Reading the interface of a minibinder for a GxxExxY protein

The target is a GxxExxY protein from Alphaproteobacteria, or possibly one domain of it: MDQQTIENTMLAAIATLQQEEATILQFDVGERTICACLAAILKRTFDHHAVHVEYNRHGIYPKEIELPDGAGELTEKRIFPDIIVHKPGHDDANLLVVEVKKTTNPVDDDLDIAKLQQIKQQIGYDFAVFLRLPTGPHPDPAGLRIVWV

The starting design is a 93-residue minibinder: MESKIYLRFISPKKLIIVTVKRDKDGNVDVSIATFEKSEDKNPFPPPTKTEEYKADPSLSDEELAKRIKEEVKKKYFGGSDKDVSVLIIIIEN

Modelled complex:
């Protein structure tokens, strides 16, 4: 799958989410619920992959990255991606990782984008995307942000 | 300067995704993907049609978005805004 195809697919999935789940977006429900809804839509599209939310499995090598601390020593930091599209047990089948924020969440994008860069590089996903999704009683469509890493 | 424009056209029967990419050399590539809505469980099967072309690099991203919006409306929706929702996102690097 090439970059243009995954971009088109993600934009179609976001459109589907906004049509099918307009009420939960208007109610500004928690990001975990929004991620679950988006993951269900992605599963309908990527029917030959597993789609997981907040994947924290530790049974087959935890998804951890090493970062230097302030003293130059490496420390493991556990990574819990919001949504992943993969085949469990197949390191060459890590297709997509997604990080999600609501437009009503004041937290800066930079931390999620930096997290995605490390996840893509260290775990080896083919594609990585940050999404800022419009939510609230009057969601502003222009607030939609999509950043491929 | 690199940039991207996404245009999304939603109607009862189809979804059209347009991606406009300006690269480091100033080249402007346009990709149009058409998704026909289906009654099955997969709401967006692979695009039924894809089109690609080069656009005029001297146009600004705002002018490109405006022209492509009108071009797609004319070609795919008969020039009508009826039941067509359009979203435009411009991303500059």
């Amino acid at each position: 799958m090439d970059q243009q195809t995954i971009e088109n697919t993600m934009l179609a999935a976001i459109a589907t989410l906004q049509q099918e789940e307009a009420t939960i977006l208007q109610f500004d429900v928690g990001e975990r619920t929004i991620c679950a809804c988006l993951a269900a839509i992605l599963k309908r599209t990527f029917d030959h992959h597993a789609v997981h939310v907040e994947y924290n499995r530790h049974g087959i090598y935890p998804k951890e990255i090493e970062l230097p601390d302030g003293a130059g020593e490496l420390t493991e930091k556990r990574i819990f991606p919001d949504i992943i599209v993969h085949k469990p047990g197949h390191d060459d089948a890590n297709l997509l990782v997604v990080e999600v924020k609501k437009t009503t969440n004041p937290v800066d994008d930079d931390l999620d984008i930096a997290k995605l860069q490390q996840i893509k590089q260290q775990i080896g996903y083919d594609f990585a995307v940050f999404l800022r999704l419009p939510t609230g009683p009057h969601p502003d469509p222009a607030g939609l942000r999509i950043v491929w890493v | 300067m690199e940039s991207k424009i996404y245009l999304r056209f939603i109607s009862p029967k189809k979804l059209i995704i347009v991606t406009v990419k300006r690269d480091k050399d100033g080249n402007v590539d346009v990709s149009i993907a058409t998704f026909e809505k289906s009654e099955d469980k997969n709401p967006f099967p692979p695009p039924t049609k894809t089109e690609e072309y080069k656009a005029d690099p001297s146009l600004s991203d705002e002018e490109l978005a405006k022209r492509i919006k009108e071009e797609v409306k004319k070609k795919y929706f008969g020039g009508s805004d009826k039941d067509v929702s359009v979203l435009i996102i411009i991303i500059e690097n």

The binder lays its strands across a helix of the target. At one end, binder residues K4, Y6, T19 and K21 make polar contacts with the target's Q4 and E7. Further along, Y6, L15, I17, F35 and F44 cover the stretch from target N8 to T16, and R8 hydrogen-bonds to target Q18. On the binder's fifth strand, L87, I89 and I91 meet the target's P141, L144 and I146, respectively.

All structures and effects on binding here are computed, not measured, and reflect how a structure prediction model judges the interface. Each mutant is compared with the reference, the best design so far. Residues are the binder's unless assigned to the target.

What happens with A33→T, in the third strand?

Prediction: The mutant scores far below the reference. A33 only grazes target N8, yet with threonine the model cannot place the binder confidently. So light a contact explains little, though there may be no room for a branched side chain.

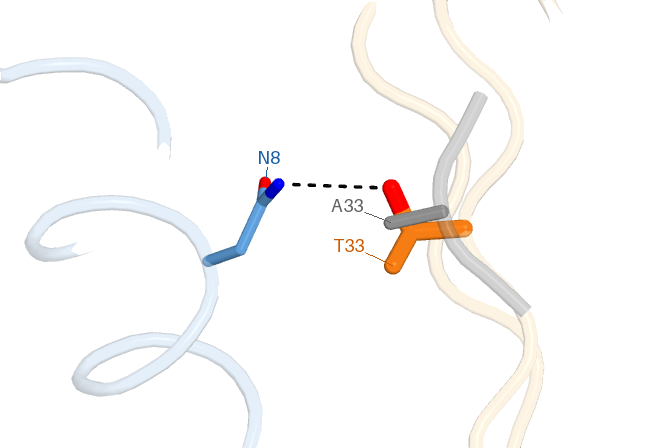
A33→T beside target N8, with the old side chain gray, the new one orange and target residues blue. In every panel, a dashed line is a polar contact in that particular model; a bond that most other predictions lack is treated as absent in the text.

How does I10→K, in the first strand, fare?

Prediction: It is very harmful. I10 lies just within reach of target A15 and Q19, and the lysine mutant has no dependable pose. A charge may be unwelcome at this partly nonpolar edge.

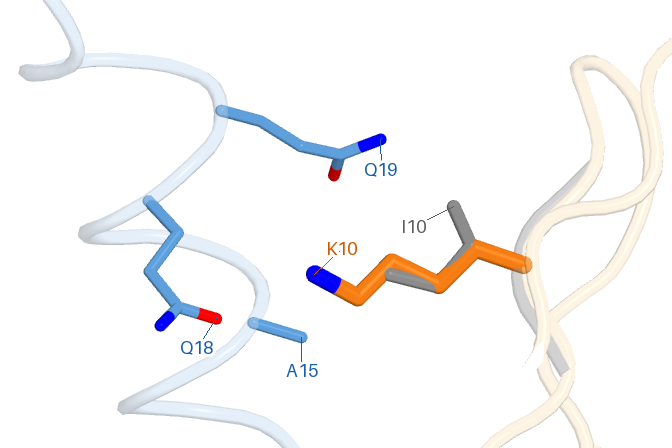
I10→K overlaid on the reference pose, near target A15, Q18 and Q19.

What about K21→H/K37→E/I89→V?

Prediction: Together they score far lower, with no reliable docking. K21 normally hydrogen-bonds to target Q4 and forms a salt bridge with target E7, which the shorter, mostly neutral histidine would struggle to match. Valine offers target L144 less surface than I89 does, while K37, in a loop, merely brushes target Q19. The loss cannot be pinned on one replacement.

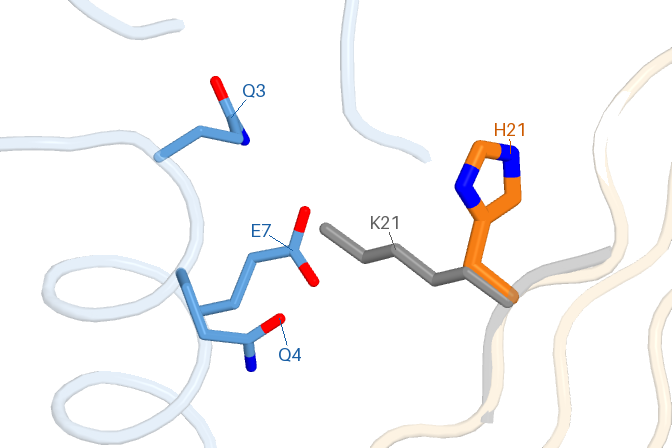
K21→H overlaid on the reference pose, with target Q3, Q4 and E7.

Where does R8→Y/K21→T/F44→L land?

Prediction: Far below the reference. In the reference, R8 rests on target A15 and bonds to target Q18, K21 pairs with target E7, and the loop residue F44 covers target A12 and T16. Removing two long, charged side chains while shrinking a ring could each contribute to the uncertain pose that results.

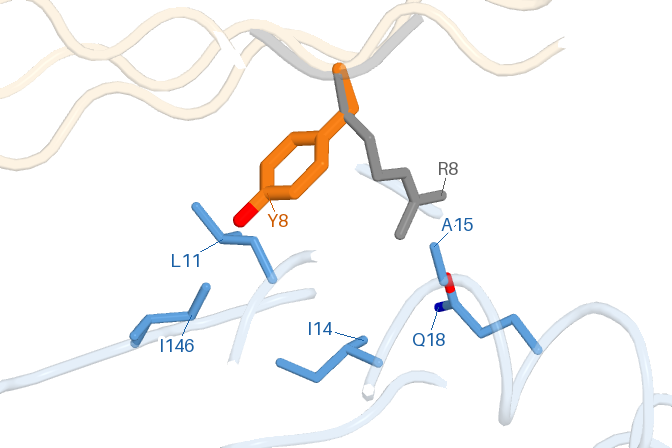
R8→Y overlaid on the reference pose, among target L11, I14, A15 and Q18.

And F44→A on its own?

Prediction: This is strongly harmful, and the binder finds no settled position. A methyl group probably leaves bare the patch at target A12 and T16 that the ring covers in this reference.

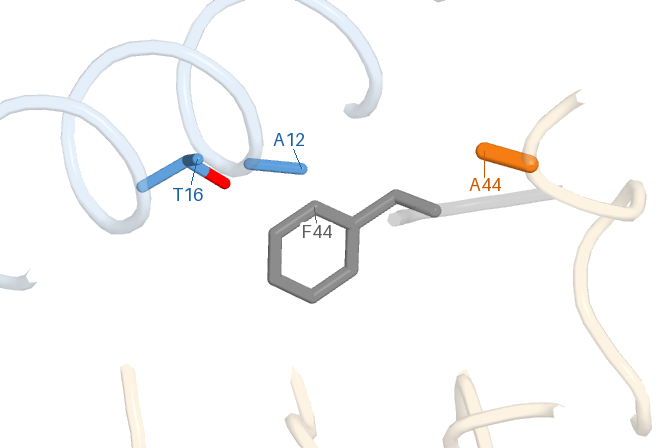
F44→A overlaid on the reference pose, facing target A12 and T16.

What comes of Y6→M/R8→Q, both in the first strand?

Prediction: The pair scores far lower, without a trustworthy pose. Y6 combines a hydrogen bond to target E7 with packing against target L11 and I146, and methionine has neither its hydroxyl nor its flat ring. Glutamine may be too short to take over R8's bond to target Q18.

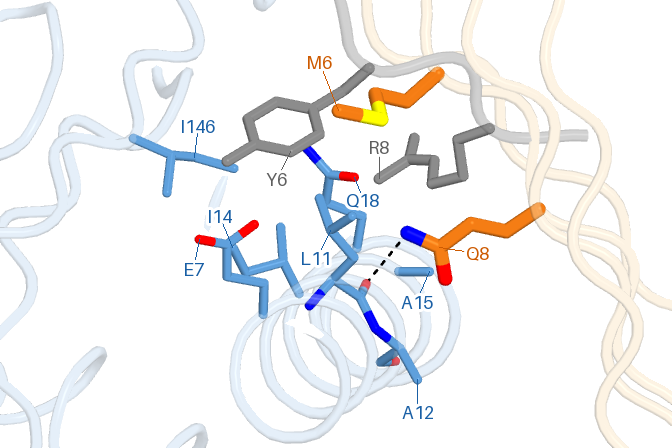
Y6→M/R8→Q, with target E7, L11, A15, Q18 and I146.

How does L15→W/F44→V/I90→Y compare?

Prediction: It scores far above the reference. On the second strand, W15 keeps leucine's contacts with target A12 and A15 and extends to target T16. V44 gives up F44's place on that helix and leans on target R44, which P43 no longer touches. P45 now settles against target T9 and T45. Position 90 has no lasting target contact before or after.

Plausibly the broad tryptophan ring takes over the helix patch, making a large residue at 44 unnecessary, but the replacements are not tested separately. All three are carried forward in the new reference.

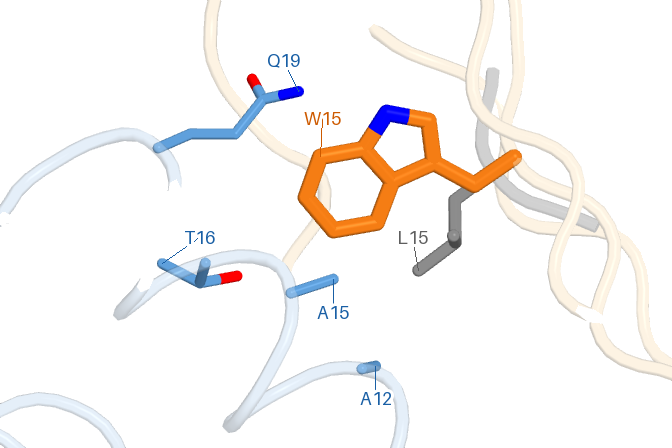
L15→W against target A12, A15, T16 and Q19.

On this background, what does Y6→E/F35→L/P45→L do?

Prediction: It is very harmful, leaving the placement uncertain. Glutamate puts a negative charge where Y6 bonds to the acidic target E7. Leucines replace F35's ring on target N8 and A12 and P45's compact ring on target T9 and T45. Repulsion or altered fit could be responsible.

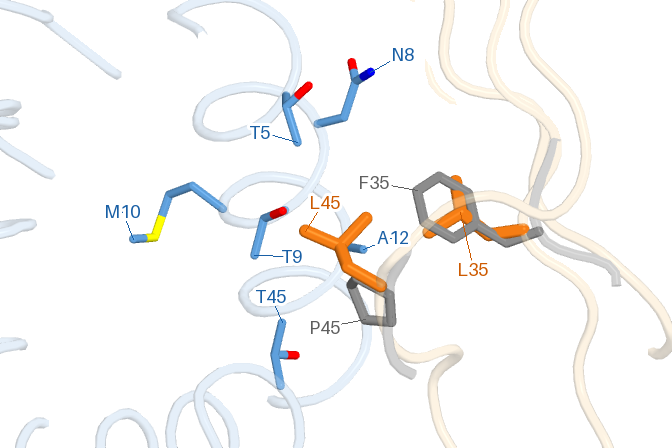
F35→L and P45→L overlaid on the reference pose, near target N8, T9, A12 and T45.

What follows from R8→G/L87→M?

Prediction: The mutant falls far below the reference and has no convincing pose. Glycine leaves no side chain to reach target A15 or Q18 and may loosen the strand. Methionine is a milder substitute for L87 against target P141, but its share is unknown.

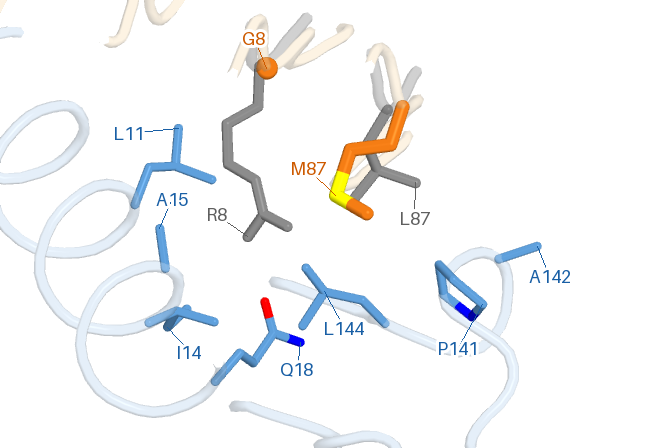
R8→G/L87→M overlaid on the reference pose, with target A15, Q18, P141 and L144.

How does Y6→M/D40→E/P45→A turn out?

Prediction: It scores much lower, and the model cannot settle on a complex. D40, in a loop, has no persistent target contact, so suspicion falls more on losing Y6's hydroxyl at target E7 or P45's ring at target T9 and T45.

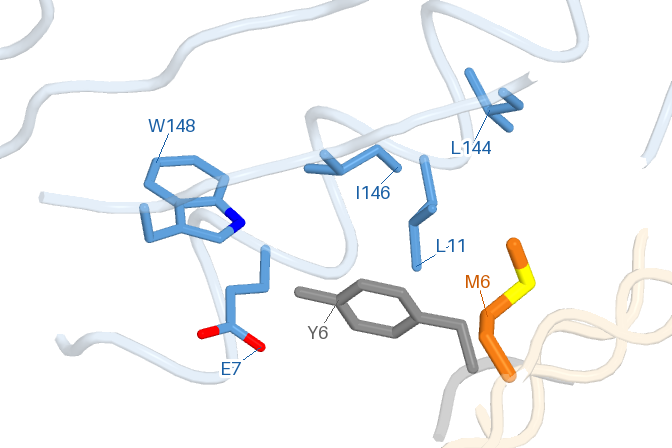
Y6→M, with target E7, L11, I146 and W148.

What is the effect of I88→L, in the fifth strand?

Prediction: It is helpful. Neither side chain keeps contact with the target, although Y6 now packs against target E7 as well as bonding to it. The contacts offer no direct explanation; a small adjustment within the binder is possible. L88 joins the reference.

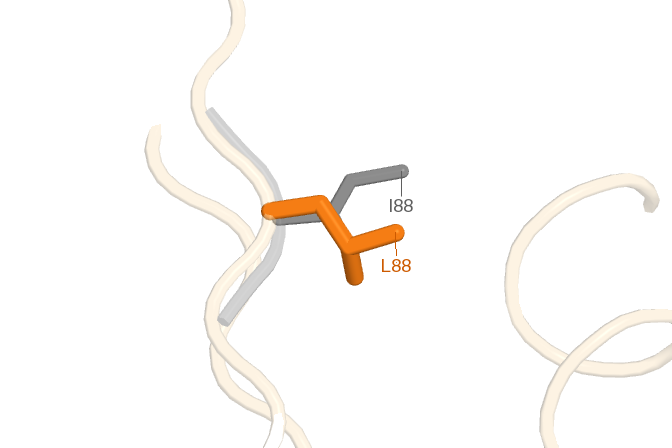
I88→L, with no target residue close enough to be drawn.

What if the only replacement is P45→A?

Prediction: The mutant scores far below the reference. Alanine loses proline's contact with target T9 and only skims target T45. Elsewhere, Y6 loses its packing on target E7 and the hydrogen bonds it makes in the reference to target E7 and W148. Proline's rigid ring may both fill this spot and steady the binder's overall seating.

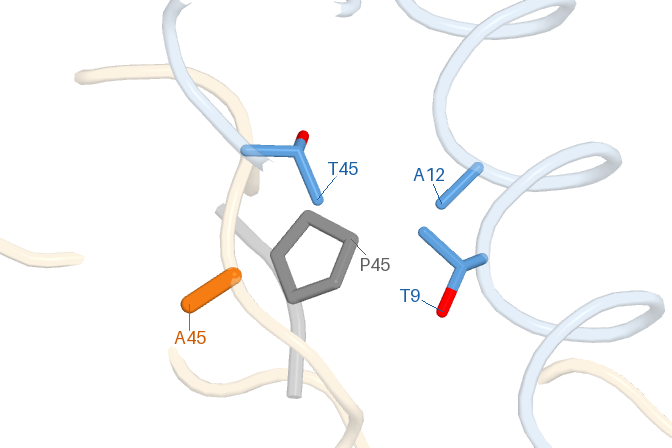
P45→A near target T9, A12 and T45.

Where does R8→W/K21→R leave the design?

Prediction: Far below the reference, with no assured pose. Arginine at 21 keeps the charge that suits target E7, though in a bulkier form. Tryptophan at 8 could cover target A15 but may not reproduce the bond to target Q18. Their effects cannot be separated.

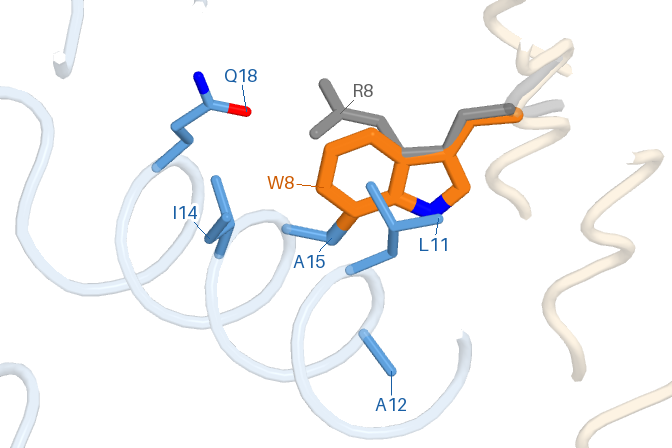
R8→W beside target L11, A12, I14, A15 and Q18.

What does R8→Q do by itself?

Prediction: It is strongly harmful, enough alone to make the docking unreliable. Glutamine can hydrogen-bond, but is shorter and uncharged. The position seems to need arginine's ability to lie across target A15 and still present a donor to target Q18. That fits the low scores with tyrosine, glycine and tryptophan, although those come with other replacements.

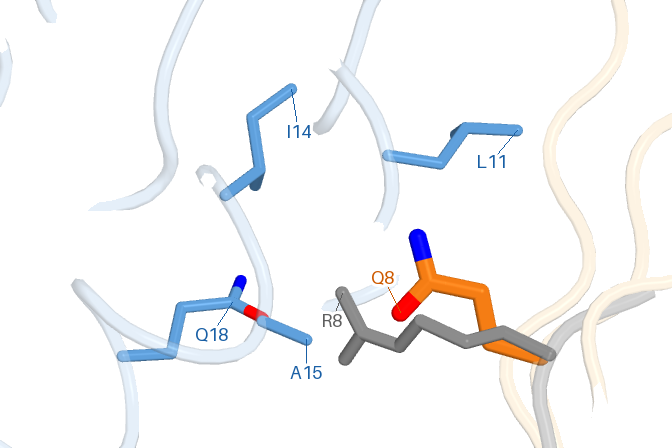
R8→Q, with target L11, I14, A15 and Q18.

What about Y6→E/I17→M/N42→R?

Prediction: This scores far lower and yields no firm pose. Glutamate again brings like charges together at target E7 and removes the ring from target L11 and I146. In this reference, I17 sits on target L11 and A12, and N42 hydrogen-bonds to target E20. Arginine could in principle pair with that acid, but any benefit is hidden in the combined result.

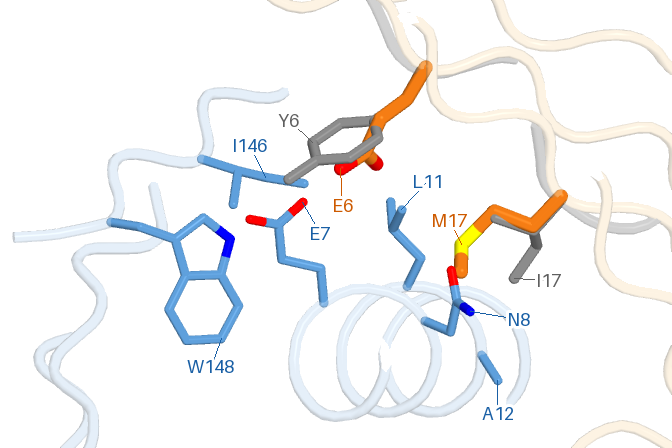
Y6→E and I17→M overlaid on the reference pose, with target E7, L11, A12, I146 and W148.

How does S31→N/I91→S, in the third and fifth strands, fare?

Prediction: The mutant scores above the reference. N31 lies against target Q4, as serine does. Position 91 trades packing on target I146 for a hydrogen bond to that residue's backbone, and neighboring E92 gains a salt bridge with target R145. P45 adds contact with target A12, while Y6 slips off target I146. A small polar residue may let the binder draw closer to this target strand, though neither replacement is isolated. Both are kept.

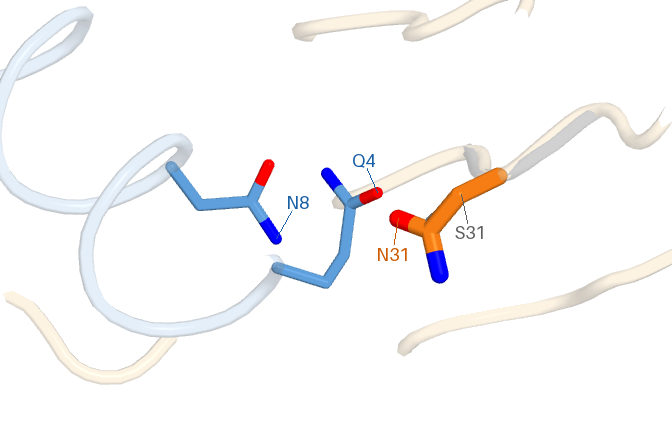
S31→N beside target Q4 and N8.

The best design overall carries L15→W/S31→N/F44→V/I88→L/I90→Y/I91→S. It scores far above the starting design, and its interface is confidently predicted: MESKIYLRFISPKKWIIVTVKRDKDGNVDVNIATFEKSEDKNPVPPPTKTEEYKADPSLSDEELAKRIKEEVKKKYFGGSDKDVSVLLIYSEN

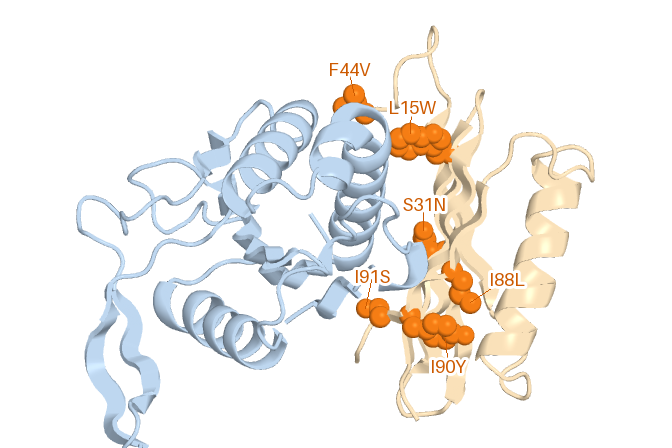
The final complex, target pale blue and binder pale orange, with side chains that differ from the start as orange spheres.

The predictions favor a binder that covers the nonpolar middle of the target's helix and makes polar contacts on either side. In the middle, that means W15 over target A12, A15, T16 and Q19, supported by hydrophobic I17 and F35. On the sides, K4 and K21 supply positive charge for target E7, T19 and K21 bond to target Q4, and Y6 offers a ring to target L11 and a hydroxyl to target E7 and W148. Along the target's C-terminal stretch, the favored design keeps hydrophobic L87 and I89, then turns polar with S91 at the backbone of target I146 and E92 at target R145.

Single replacements give the clearest support to arginine at 8, proline at 45 and, away from the interface, leucine at 88. They argue against threonine at 33, lysine at 10 and, with L15 present, alanine at 44; valine at 44 scores well in a design with W15. Replacing Y6 or K21, especially with an acid at 6, also looks best avoided, though that evidence comes only from combined mutants.